# An antibody Fv against a Nostocales N-acetyltransferase domain-containing protein

Target sequence: MIEIKPLSKQTLTAAIDLADKVFQYQRWWEKASWVFQLSLIHGYFPKLLLGLLGISWCHYWVAVNEKADVLGITGLYTRSGNSETYWLGWTCVNPEARGQGIGAKLVDFVISQAKNSGANYLKLYTSDLPDNAIARQLYERRGFELVQQVLQKHKQTTFNILYYQLPLK

Starting Fv: VH: EVQLVESGGGLVQPGGSLRLSCAASGYTASIYYDNWVRQAPGKGLEWVGMINNKSGNIRYNQKFKDRFTISVDKSKNTLYLQMNSLRAEDTAVYYCARMEITSRGSSLNYWGQGTLVTVSS VL: DIQMTQSPSSLSASVGDRVTITCRASKTIEIFLAWYQQKPGKAPKLLIYSASSLQSGVPSRFSGSGSGTDFTLTISSLQPEDFATYYCQQWDSYPVTFGQGTKVEIK

Predicted structure:
Amino acid sequence: MIEIKPLSKQTLTAAIDLADKVFQYQRWWEKASWVFQLSLIHGYFPKLLLGLLGISWCHYWVAVNEKADVLGITGLYTRSGNSETYWLGWTCVNPEARGQGIGAKLVDFVISQAKNSGANYLKLYTSDLPDNAIARQLYERRGFELVQQVLQKHKQTTFNILYYQLPLK
Amino acid sequence: EVQLVESGGGLVQPGGSLRLSCAASGYTASIYYDNWVRQAPGKGLEWVGMINNKSGNIRYNQKFKDRFTISVDKSKNTLYLQMNSLRAEDTAVYYCARMEITSRGSSLNYWGQGTLVTVSS
Amino acid sequence: DIQMTQSPSSLSASVGDRVTITCRASKTIEIFLAWYQQKPGKAPKLLIYSASSLQSGVPSRFSGSGSGTDFTLTISSLQPEDFATYYCQQWDSYPVTFGQGTKVEIK
Repeated sequence: MIEIKPLSKQTLTAAIDLADKVFQYQRWWEKASWVFQLSLIHGYFPKLLLGLLGISWCHYWVAVNEKADVLGITGLYTRSGNSETYWLGWTCVNPEARGQGIGAKLVDFVISQAKNSGANYLKLYTSDLPDNAIARQLYERRGFELVQQVLQKHKQTTFNILYYQLPLK
Repeated sequence: EVQLVESGGGLVQPGGSLRLSCAASGYTASIYYDNWVRQAPGKGLEWVGMINNKSGNIRYNQKFKDRFTISVDKSKNTLYLQMNSLRAEDTAVYYCARMEITSRGSSLNYWGQGTLVTVSS
Repeated sequence: DIQMTQSPSSLSASVGDRVTITCRASKTIEIFLAWYQQKPGKAPKLLIYSASSLQSGVPSRFSGSGSGTDFTLTISSLQPEDFATYYCQQWDSYPVTFGQGTKVEIK
């Protein structure tokens, strides 16, 4: 039995550990530890710091079992200057919990959240690296369409950033 | 290199119908969007709609959704625009254009020469 | 709908002049903007994609800059073949929209 619930102080450390385990290539300004912590703190300075990163709003959720283990993460955010487009971010499943449909459940959940909030588009980016192949298939089966590729280099590795879009209306 | 050739334009009376064709040939990327774009005499460019070759999903400019239909015959590698209930303001050159999804970005990088549609009594 | 506003609507210039055309989006489109050139009786031709990237085969005197809402096309030294109408185009969201065009004429 898997429950999806908002990220909280009680699940924060487990969520950061999971995100760091799955996303080994994180830029310093996109680190899960920063973004997740800032998402839980209300007030002027956390909002200012998010705005410097180009984020005007963000919300994260975790998938937990009956023992309260964090099995997966997902989230939504908006960029400054476009509140009608939501971005799907930090979506991953604990490798030890694969094969239980948790990823699909998380993606379906955030699609529903974006629709209910009146967003016109749900967007995401991922890569063409092999570790993201299953996620790309999952997004495509939900109707996300590839609209842009951008060539990137990181530590001698060349890959593409893939931008996907799902119109919601 | 992709080549696009439009055909099917001509003179039609208001309220009439016309089907435009765009024959495509040449090598292309695995994912692309085929678009219809029109230009009234002396005016700017106006997007009509597009179709994704991989998903088959079609998007329309809402201005045309009830009167225009985009389709593809994959066996003939041909894009179509069915235009119904034509009005004088639909008089324009109609272009087909292909947006390829490549590692260097996405933009309408191949255009046909256009076909003229004149709606007049 | 995202409105794309070009400025100026027309301009007169001499060969060798530096020409600047601006395009403003009504909402942020990040870098999802392209520039096209169109000569009378011809189809548009892609010049710049992704706001600043030069299309293959386009002379280096053309350059694009900007992100978000404000974008610029620059021709560093205008040539006789550059007298044409220029369009910006966004593809961040549907419907895909073009600017109204900027006509560059001989002074």

The site on this N-acetyltransferase domain-containing protein was mostly strand surface, bordered by a helix carrying E140 and a loop carrying G81, N82 and E84. In the starting design, VH met E140, P167 and the strand from E145 to Q149, while VL reached the loop, Y121, K123, Q148 and P167. All structures and binding changes described here were computed, and none was observed experimentally.

Binder residues are marked VH or VL, and unmarked residues belong to the target. Numbering is sequential along each chain and follows no antibody scheme. Each step was made on the best design so far, the incumbent, and compared with it.

## CDR-H3 and the target loop at G81

Step 1. With VH S106→P / VL E30→D, binding was predicted to be severely compromised, and the starting design stayed. VH S106 had hydrogen-bonded to the backbone of V147 and to Q148, while VL E30 had only grazed R79 and W87. The variant could not be placed reliably on the target, so its contacts were unknown. Proline lacks both a hydroxyl and a backbone NH and may have distorted CDR-H3, but this step did not separate the substitutions.

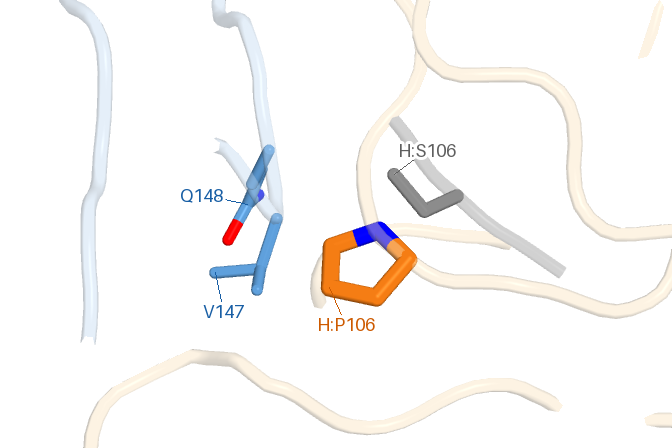
VH S106→P beside target V147 and Q148, with the old side chain in gray, the new one in orange and target residues in blue. Dashes in these pictures mark polar contacts in a single prediction; the discussion ignores those that don't recur across predictions.

Step 2. The VL T28→S variant's engagement with the target was predicted to intensify, and it became the incumbent. In CDR-L1, threonine had rested against G81 and N82. Serine stayed against G81, and its backbone formed hydrogen bonds with the G81 backbone and with N82. Removing the branching methyl group may have let the main chain settle better against the target loop.

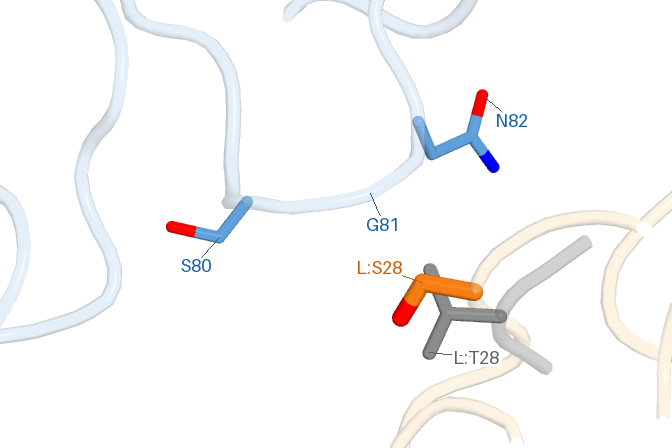
VL T28→S with target S80, G81 and N82.

Step 3. In terms of predicted binding, VH S106→Y / VL S28→Y was neither a gain nor a loss, and it was not kept. VH Y106 gave up the serine's hydrogen bonds to V147 and Q148. VL Y28 retained the backbone bonds to the loop and added packing and a hydrogen bond with R79. Elsewhere, VL E30 and VL F32 gained contact with W87, while VH N52 left E145 and VL Y94 left P167. These gains and losses may have cancelled.

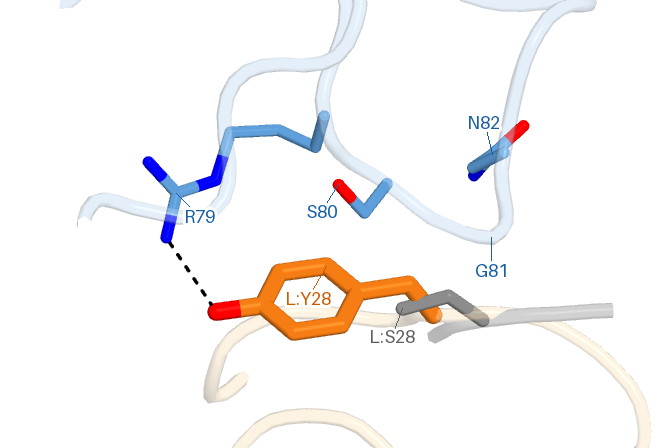
VL S28→Y with target R79, S80, G81 and N82.

Step 4. For VH S103→G, the prediction amounted to a neutral change, and the incumbent stood. This CDR-H3 serine had lain against L151, whereas glycine only brushed Q149, V150, L151 and N160. VH N52 also lost its packing against E145. Neither contact seemed to contribute much.

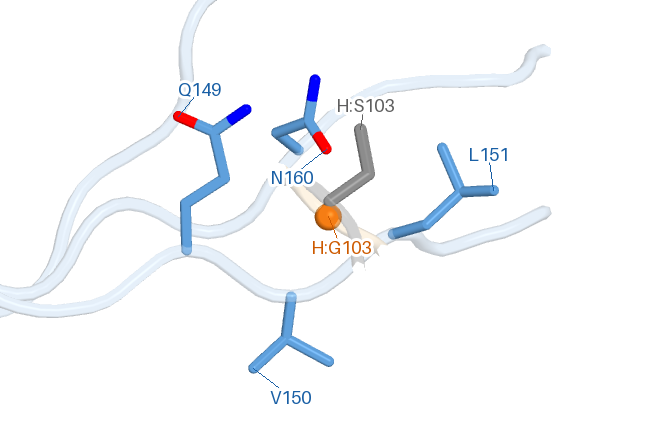
VH S103→G with target Q149, V150, L151 and N160.

## The VH loops along the strand from E145 to L151

Step 5. With VH N52→W / VH K54→H, the modelled complex seemed more loosely bound, and the pair was dropped. In CDR-H2, tryptophan extended the asparagine's contact with E145 to L146 and V147 and added a hydrogen bond to E145. Histidine, shorter than lysine and mostly uncharged, lost the salt bridge to E140.

The neighbours shifted too. VH Y33 moved its hydrogen bond from the L146 backbone to that of V147, and the CDR-H3 backbone gained bonds to Q149, while VH N57 lost packing with E145 and VH I101 with V147. The missing charge pair or this rearrangement may have outweighed the new contacts.

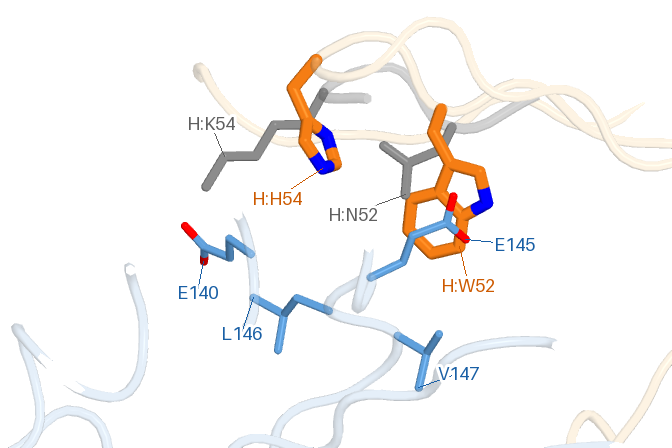
VH N52→W / VH K54→H with target E140, E145, L146 and V147.

Step 6. VH Y33→R / VL F32→Y appeared highly detrimental to predicted binding and was discarded. VH Y33, in CDR-H1, had hydrogen-bonded to the L146 backbone, and VL F32 had lain against Q148 and Y163. No dependable arrangement of the complex emerged. Replacing a rigid ring with a flexible cation was the more drastic change, although the added hydroxyl on VL could also have been hard to accommodate.

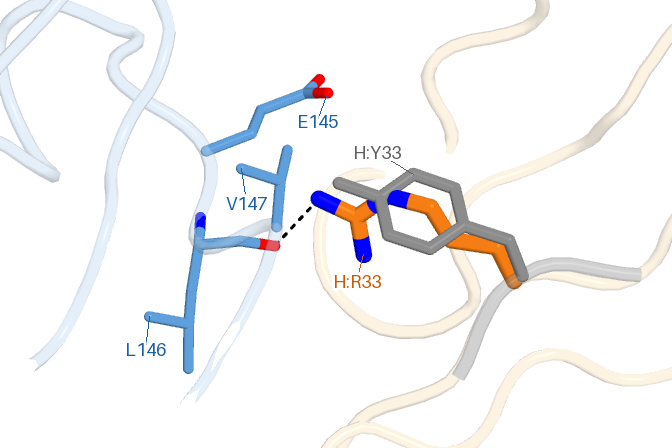
VH Y33→R with target E145, L146 and V147.

Step 7. With VH S103→Y / VL W91→M in place, binding was expected to be essentially untouched, so the incumbent remained. The tyrosine only skimmed Q149, L151 and N160, and the methionine in CDR-L3 lost the tryptophan's contact with V147. That contact seemed dispensable, and the larger VH side chain found no firm partner.

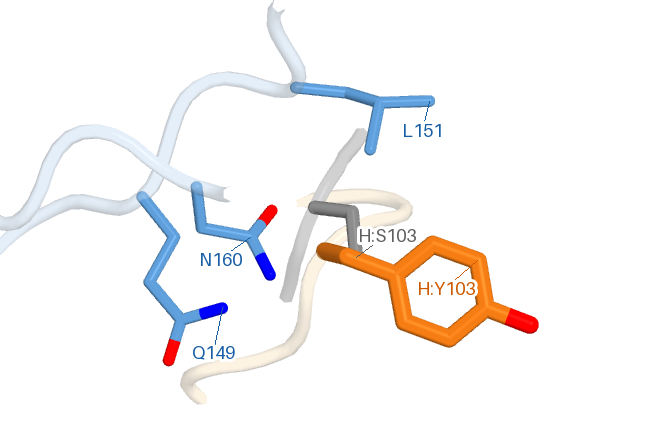
VH S103→Y with target Q149, L151 and N160.

Step 8. The VH N52→R / VH S55→L variant's engagement was predicted to fade, and it was set aside. Both original residues had met E145, the asparagine by packing and the serine by a hydrogen bond. Neither replacement held a lasting contact, despite arginine's complementary charge. The salt bridge from VH K54 to E140 and the packing of VH N57 against E145 also disappeared. New contacts from VH T102 to Q149, VL F32 to W87 and VL Y94 to E145 apparently did not make up for the disturbance in CDR-H2.

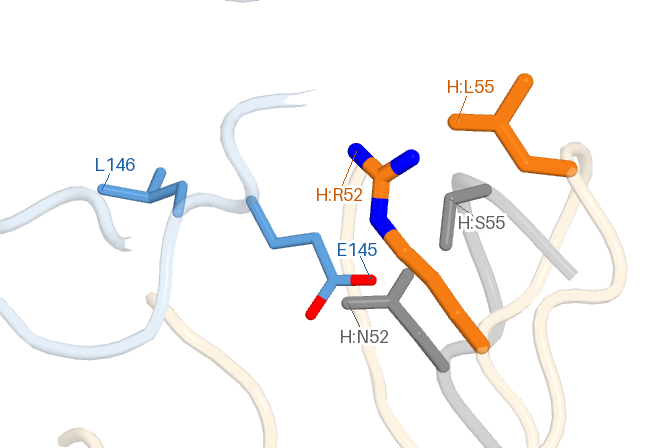
VH N52→R / VH S55→L with target E145 and L146.

Step 9. In terms of computed binding, VH R59→T / VH S106→K fell far behind the incumbent and was rejected. VH R59 had leaned on P167, and VH S106 had bonded to the V147 backbone and Q148. The variant's position on the target was too uncertain to interpret. Threonine may have been too short to reach P167, or lysine's charge unwelcome beside the strand, but neither could be singled out.

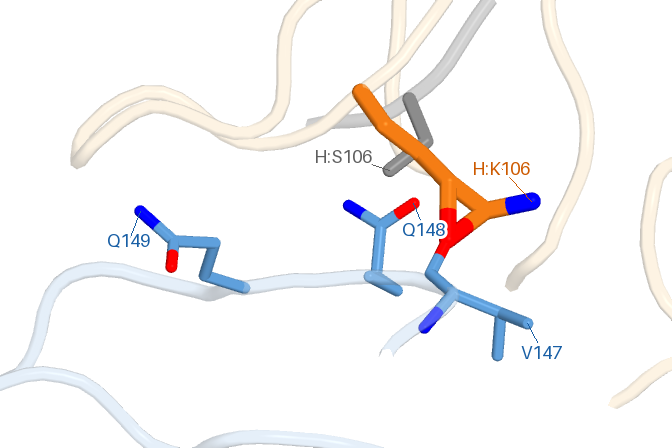
VH S106→K with target V147, Q148 and Q149.

Step 10. For VH S103→E, the computed result was neutral, and serine stayed. Glutamate touched L151 as serine had, while VH I101 lost contact with Q149. The new carboxylate formed no salt bridge, consistent with a tolerant position at the rim of the site.

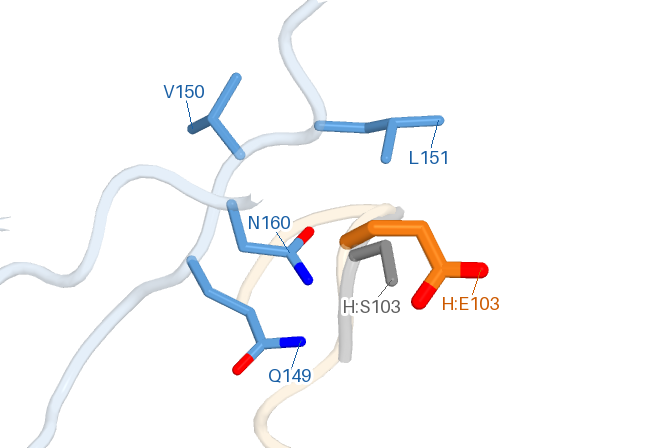
VH S103→E with target Q149, V150, L151 and N160.

Step 11. With VH N57→A / VL K27→Y, the complex was predicted to be more loosely bound, and neither substitution was kept. Alanine could not replace the asparagine's hydrogen bond to E145, and VH N52 slipped off that glutamate as well. Tyrosine gave up the lysine's salt bridge to E84 for faint contact with G81 and E84. Each substitution took a polar partner from a target carboxylate, so either could have caused the decline.

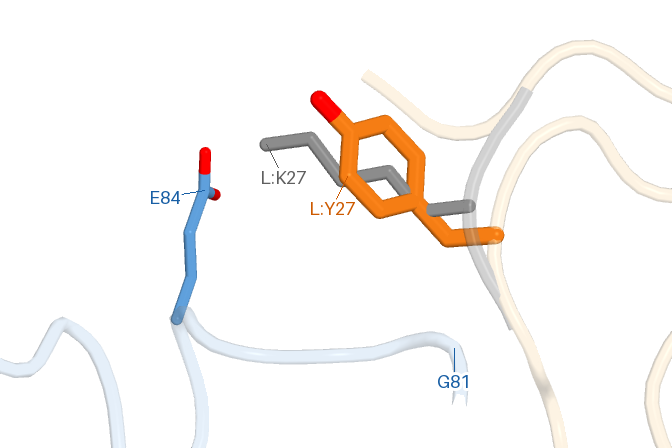
VL K27→Y with target G81 and E84.

## The face around W87, Q148 and Y163

Step 12. VL E30→D / VL I31→W appeared beneficial to predicted binding, and the variant became the incumbent. Aspartate kept the salt bridge to R79, though without the glutamate's packing. Isoleucine had made no stable contact, whereas tryptophan reached Y163 and hydrogen-bonded to Q148. The indole, a broad ring with an NH donor, was the plausible source of the gain, but it was not tested alone. The presence of VL D30 here also made the proline the likelier cause of the loss in step 1.

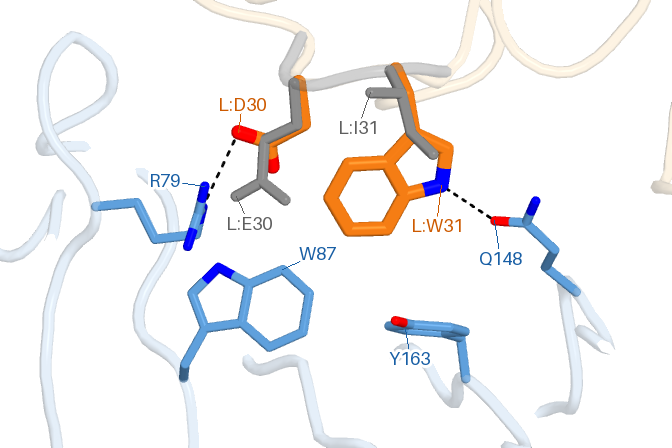
VL E30→D / VL I31→W with target R79, W87, Q148 and Y163.

Step 13. When VH S103→G was made on this incumbent, binding was predicted to be about unchanged, and glycine was not carried forward. This time a backbone-to-backbone hydrogen bond with L151 replaced the serine's packing there. The exchange seemed even, in line with the earlier substitutions at this position.

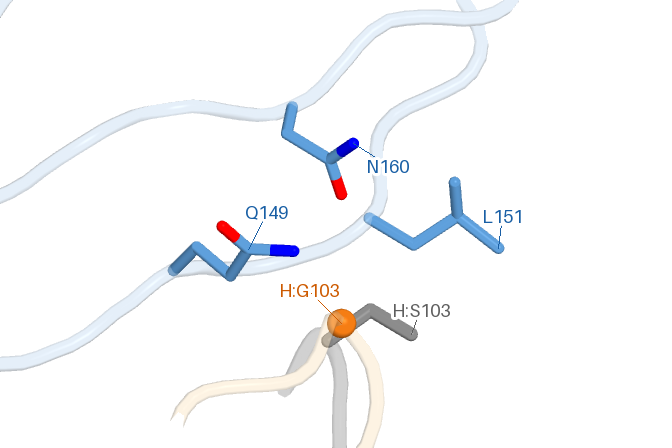
VH S103→G with target Q149, L151 and N160.

Step 14. The VL D92→F / VL Y94→N variant's engagement was expected to remain steady, and the incumbent was retained. Phenylalanine traded the salt bridge with K123 for packing against T85, W87 and K123. Asparagine lost the tyrosine's packing against Y121 and P167, and VH I31 came away from L146. Both CDR-L3 positions kept their backbone hydrogen bonds, to K123 and Y121 respectively, which may explain why such different side chains were tolerated.

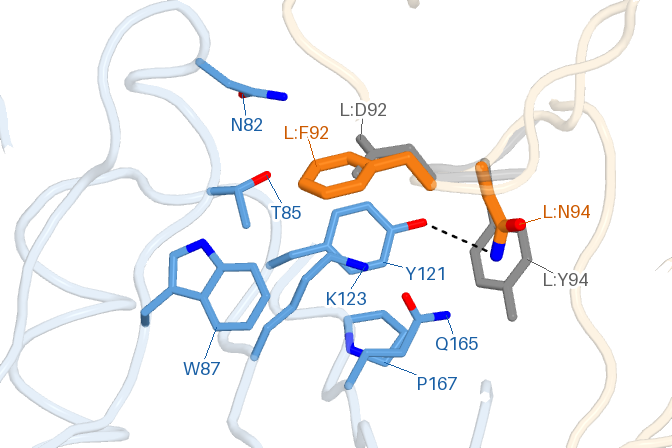
VL D92→F / VL Y94→N with target residues including T85, W87, Y121, K123 and P167.

Step 15. In terms of predicted binding, VL S53→Y / VL W91→Y was an improvement and replaced the incumbent. In CDR-L2, VL Y53 reached V150, where serine had made no regular contact. VL Y91 preserved the tryptophan's packing against Q148 and added a hydrogen bond to it.

VL W31 lost its own bond to Q148 but settled against R79 and W87, and VL F32 also gained W87, while VH N52 lost contact with E145. The gain may have come from a better fit of the whole aromatic group, and neither tyrosine could be credited alone.

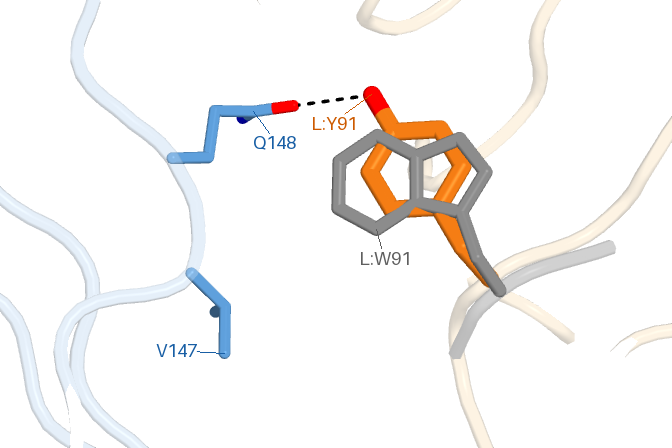
VL W91→Y with target V147 and Q148.

Step 16. For VH S106→A / VL W31→F, the prediction was a setback, and the incumbent stood. VH S106 had by then only glanced off V147 and Q148, and alanine made no persistent contact. Phenylalanine held on to Y163 but lost R79 and W87. The smaller ring seemed the likelier cause, though a contribution from the alanine could not be excluded.

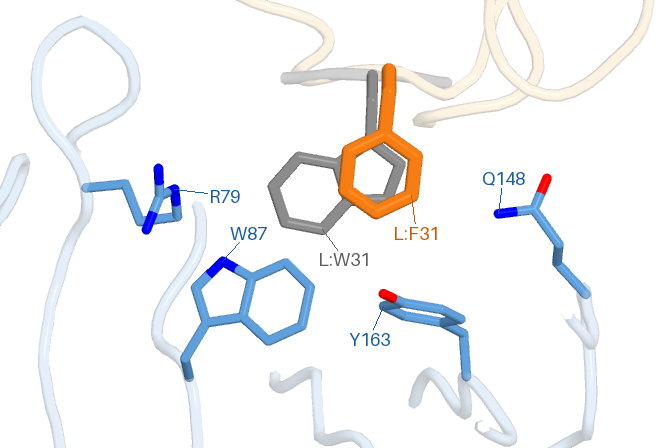
VL W31→F with target R79, W87, Q148 and Y163.

Step 17. With VL Y49→L / VL Y91→F, the modelled complex seemed far more loosely bound, and the pair was rejected. Lacking the hydroxyl, VL F91 lost both the hydrogen bond and the packing with Q148. VL W31 came off R79 and W87, and VL F32 off W87. New hydrogen bonds from VH S103 to L151 and N160 and from VH G105 to Q149 did not compensate.

The hydroxyl may have held the tyrosine ring and its neighbours in place. However, methionine at VL position 91 had been tolerated on an earlier incumbent, and the framework residue VL Y49, which only grazed Q149 and V150, may have supported the loops in a way leucine could not.

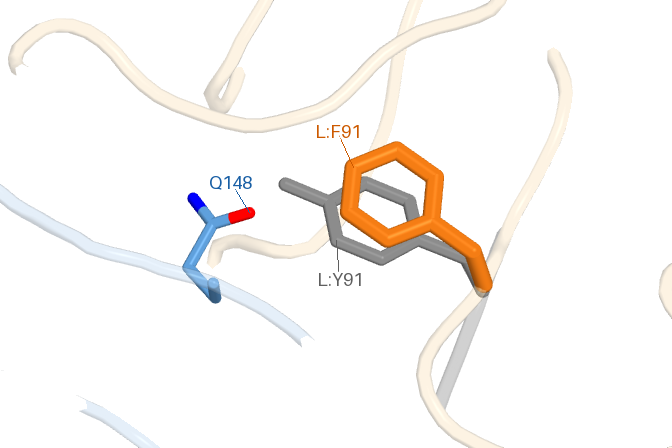
VL Y91→F with target Q148.

## The whole interface

The best design came from step 15 and carried VL T28→S / E30→D / I31→W / S53→Y / W91→Y, with VH unchanged. It was predicted to bind far better than the start, with moderate confidence in the modelled interface.

Final Fv: VH: EVQLVESGGGLVQPGGSLRLSCAASGYTASIYYDNWVRQAPGKGLEWVGMINNKSGNIRYNQKFKDRFTISVDKSKNTLYLQMNSLRAEDTAVYYCARMEITSRGSSLNYWGQGTLVTVSS VL: DIQMTQSPSSLSASVGDRVTITCRASKSIDWFLAWYQQKPGKAPKLLIYSASYLQSGVPSRFSGSGSGTDFTLTISSLQPEDFATYYCQQYDSYPVTFGQGTKVEIK

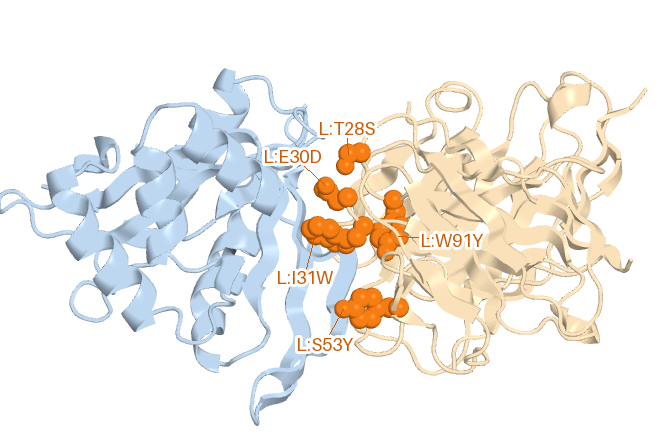
The final complex, with the target in pale blue, the binder in pale orange and side chains that differ from the start as orange spheres.

On VH, the predictions favored keeping polar partners for the target's acidic patch: VH K54 for E140, and the small hydrogen-bonding VH S55 and VH N57 for E145. VH Y33 bonded to the L146 backbone, the aliphatic VH I101 lay along L146 to Q149, and VH R59 covered P167. VH position 103 accepted varied side chains without benefit.

On VL, they favored aromatic coverage of the strands, with tryptophan at VL 31 spanning R79, W87 and Y163, phenylalanine beside it at VL 32, and tyrosine at VL 53 against V150. Q148 was served by the hydroxyl-bearing VL S50 and VL Y91. Serine at VL 28 suited the target loop, an acid at VL 30 paired with R79, and the CDR-L3 backbone held Y121 and K123.

The predictions disfavored bulky replacements in CDR-H2, removal of partners for the target's glutamates, and a smaller ring at VL 31. The largest predicted losses came with proline or lysine at VH 106, arginine at VH 33, and VL Y49→L / VL Y91→F. Every loss arose from paired substitutions, so these cautions apply most firmly to the pairs that were tried.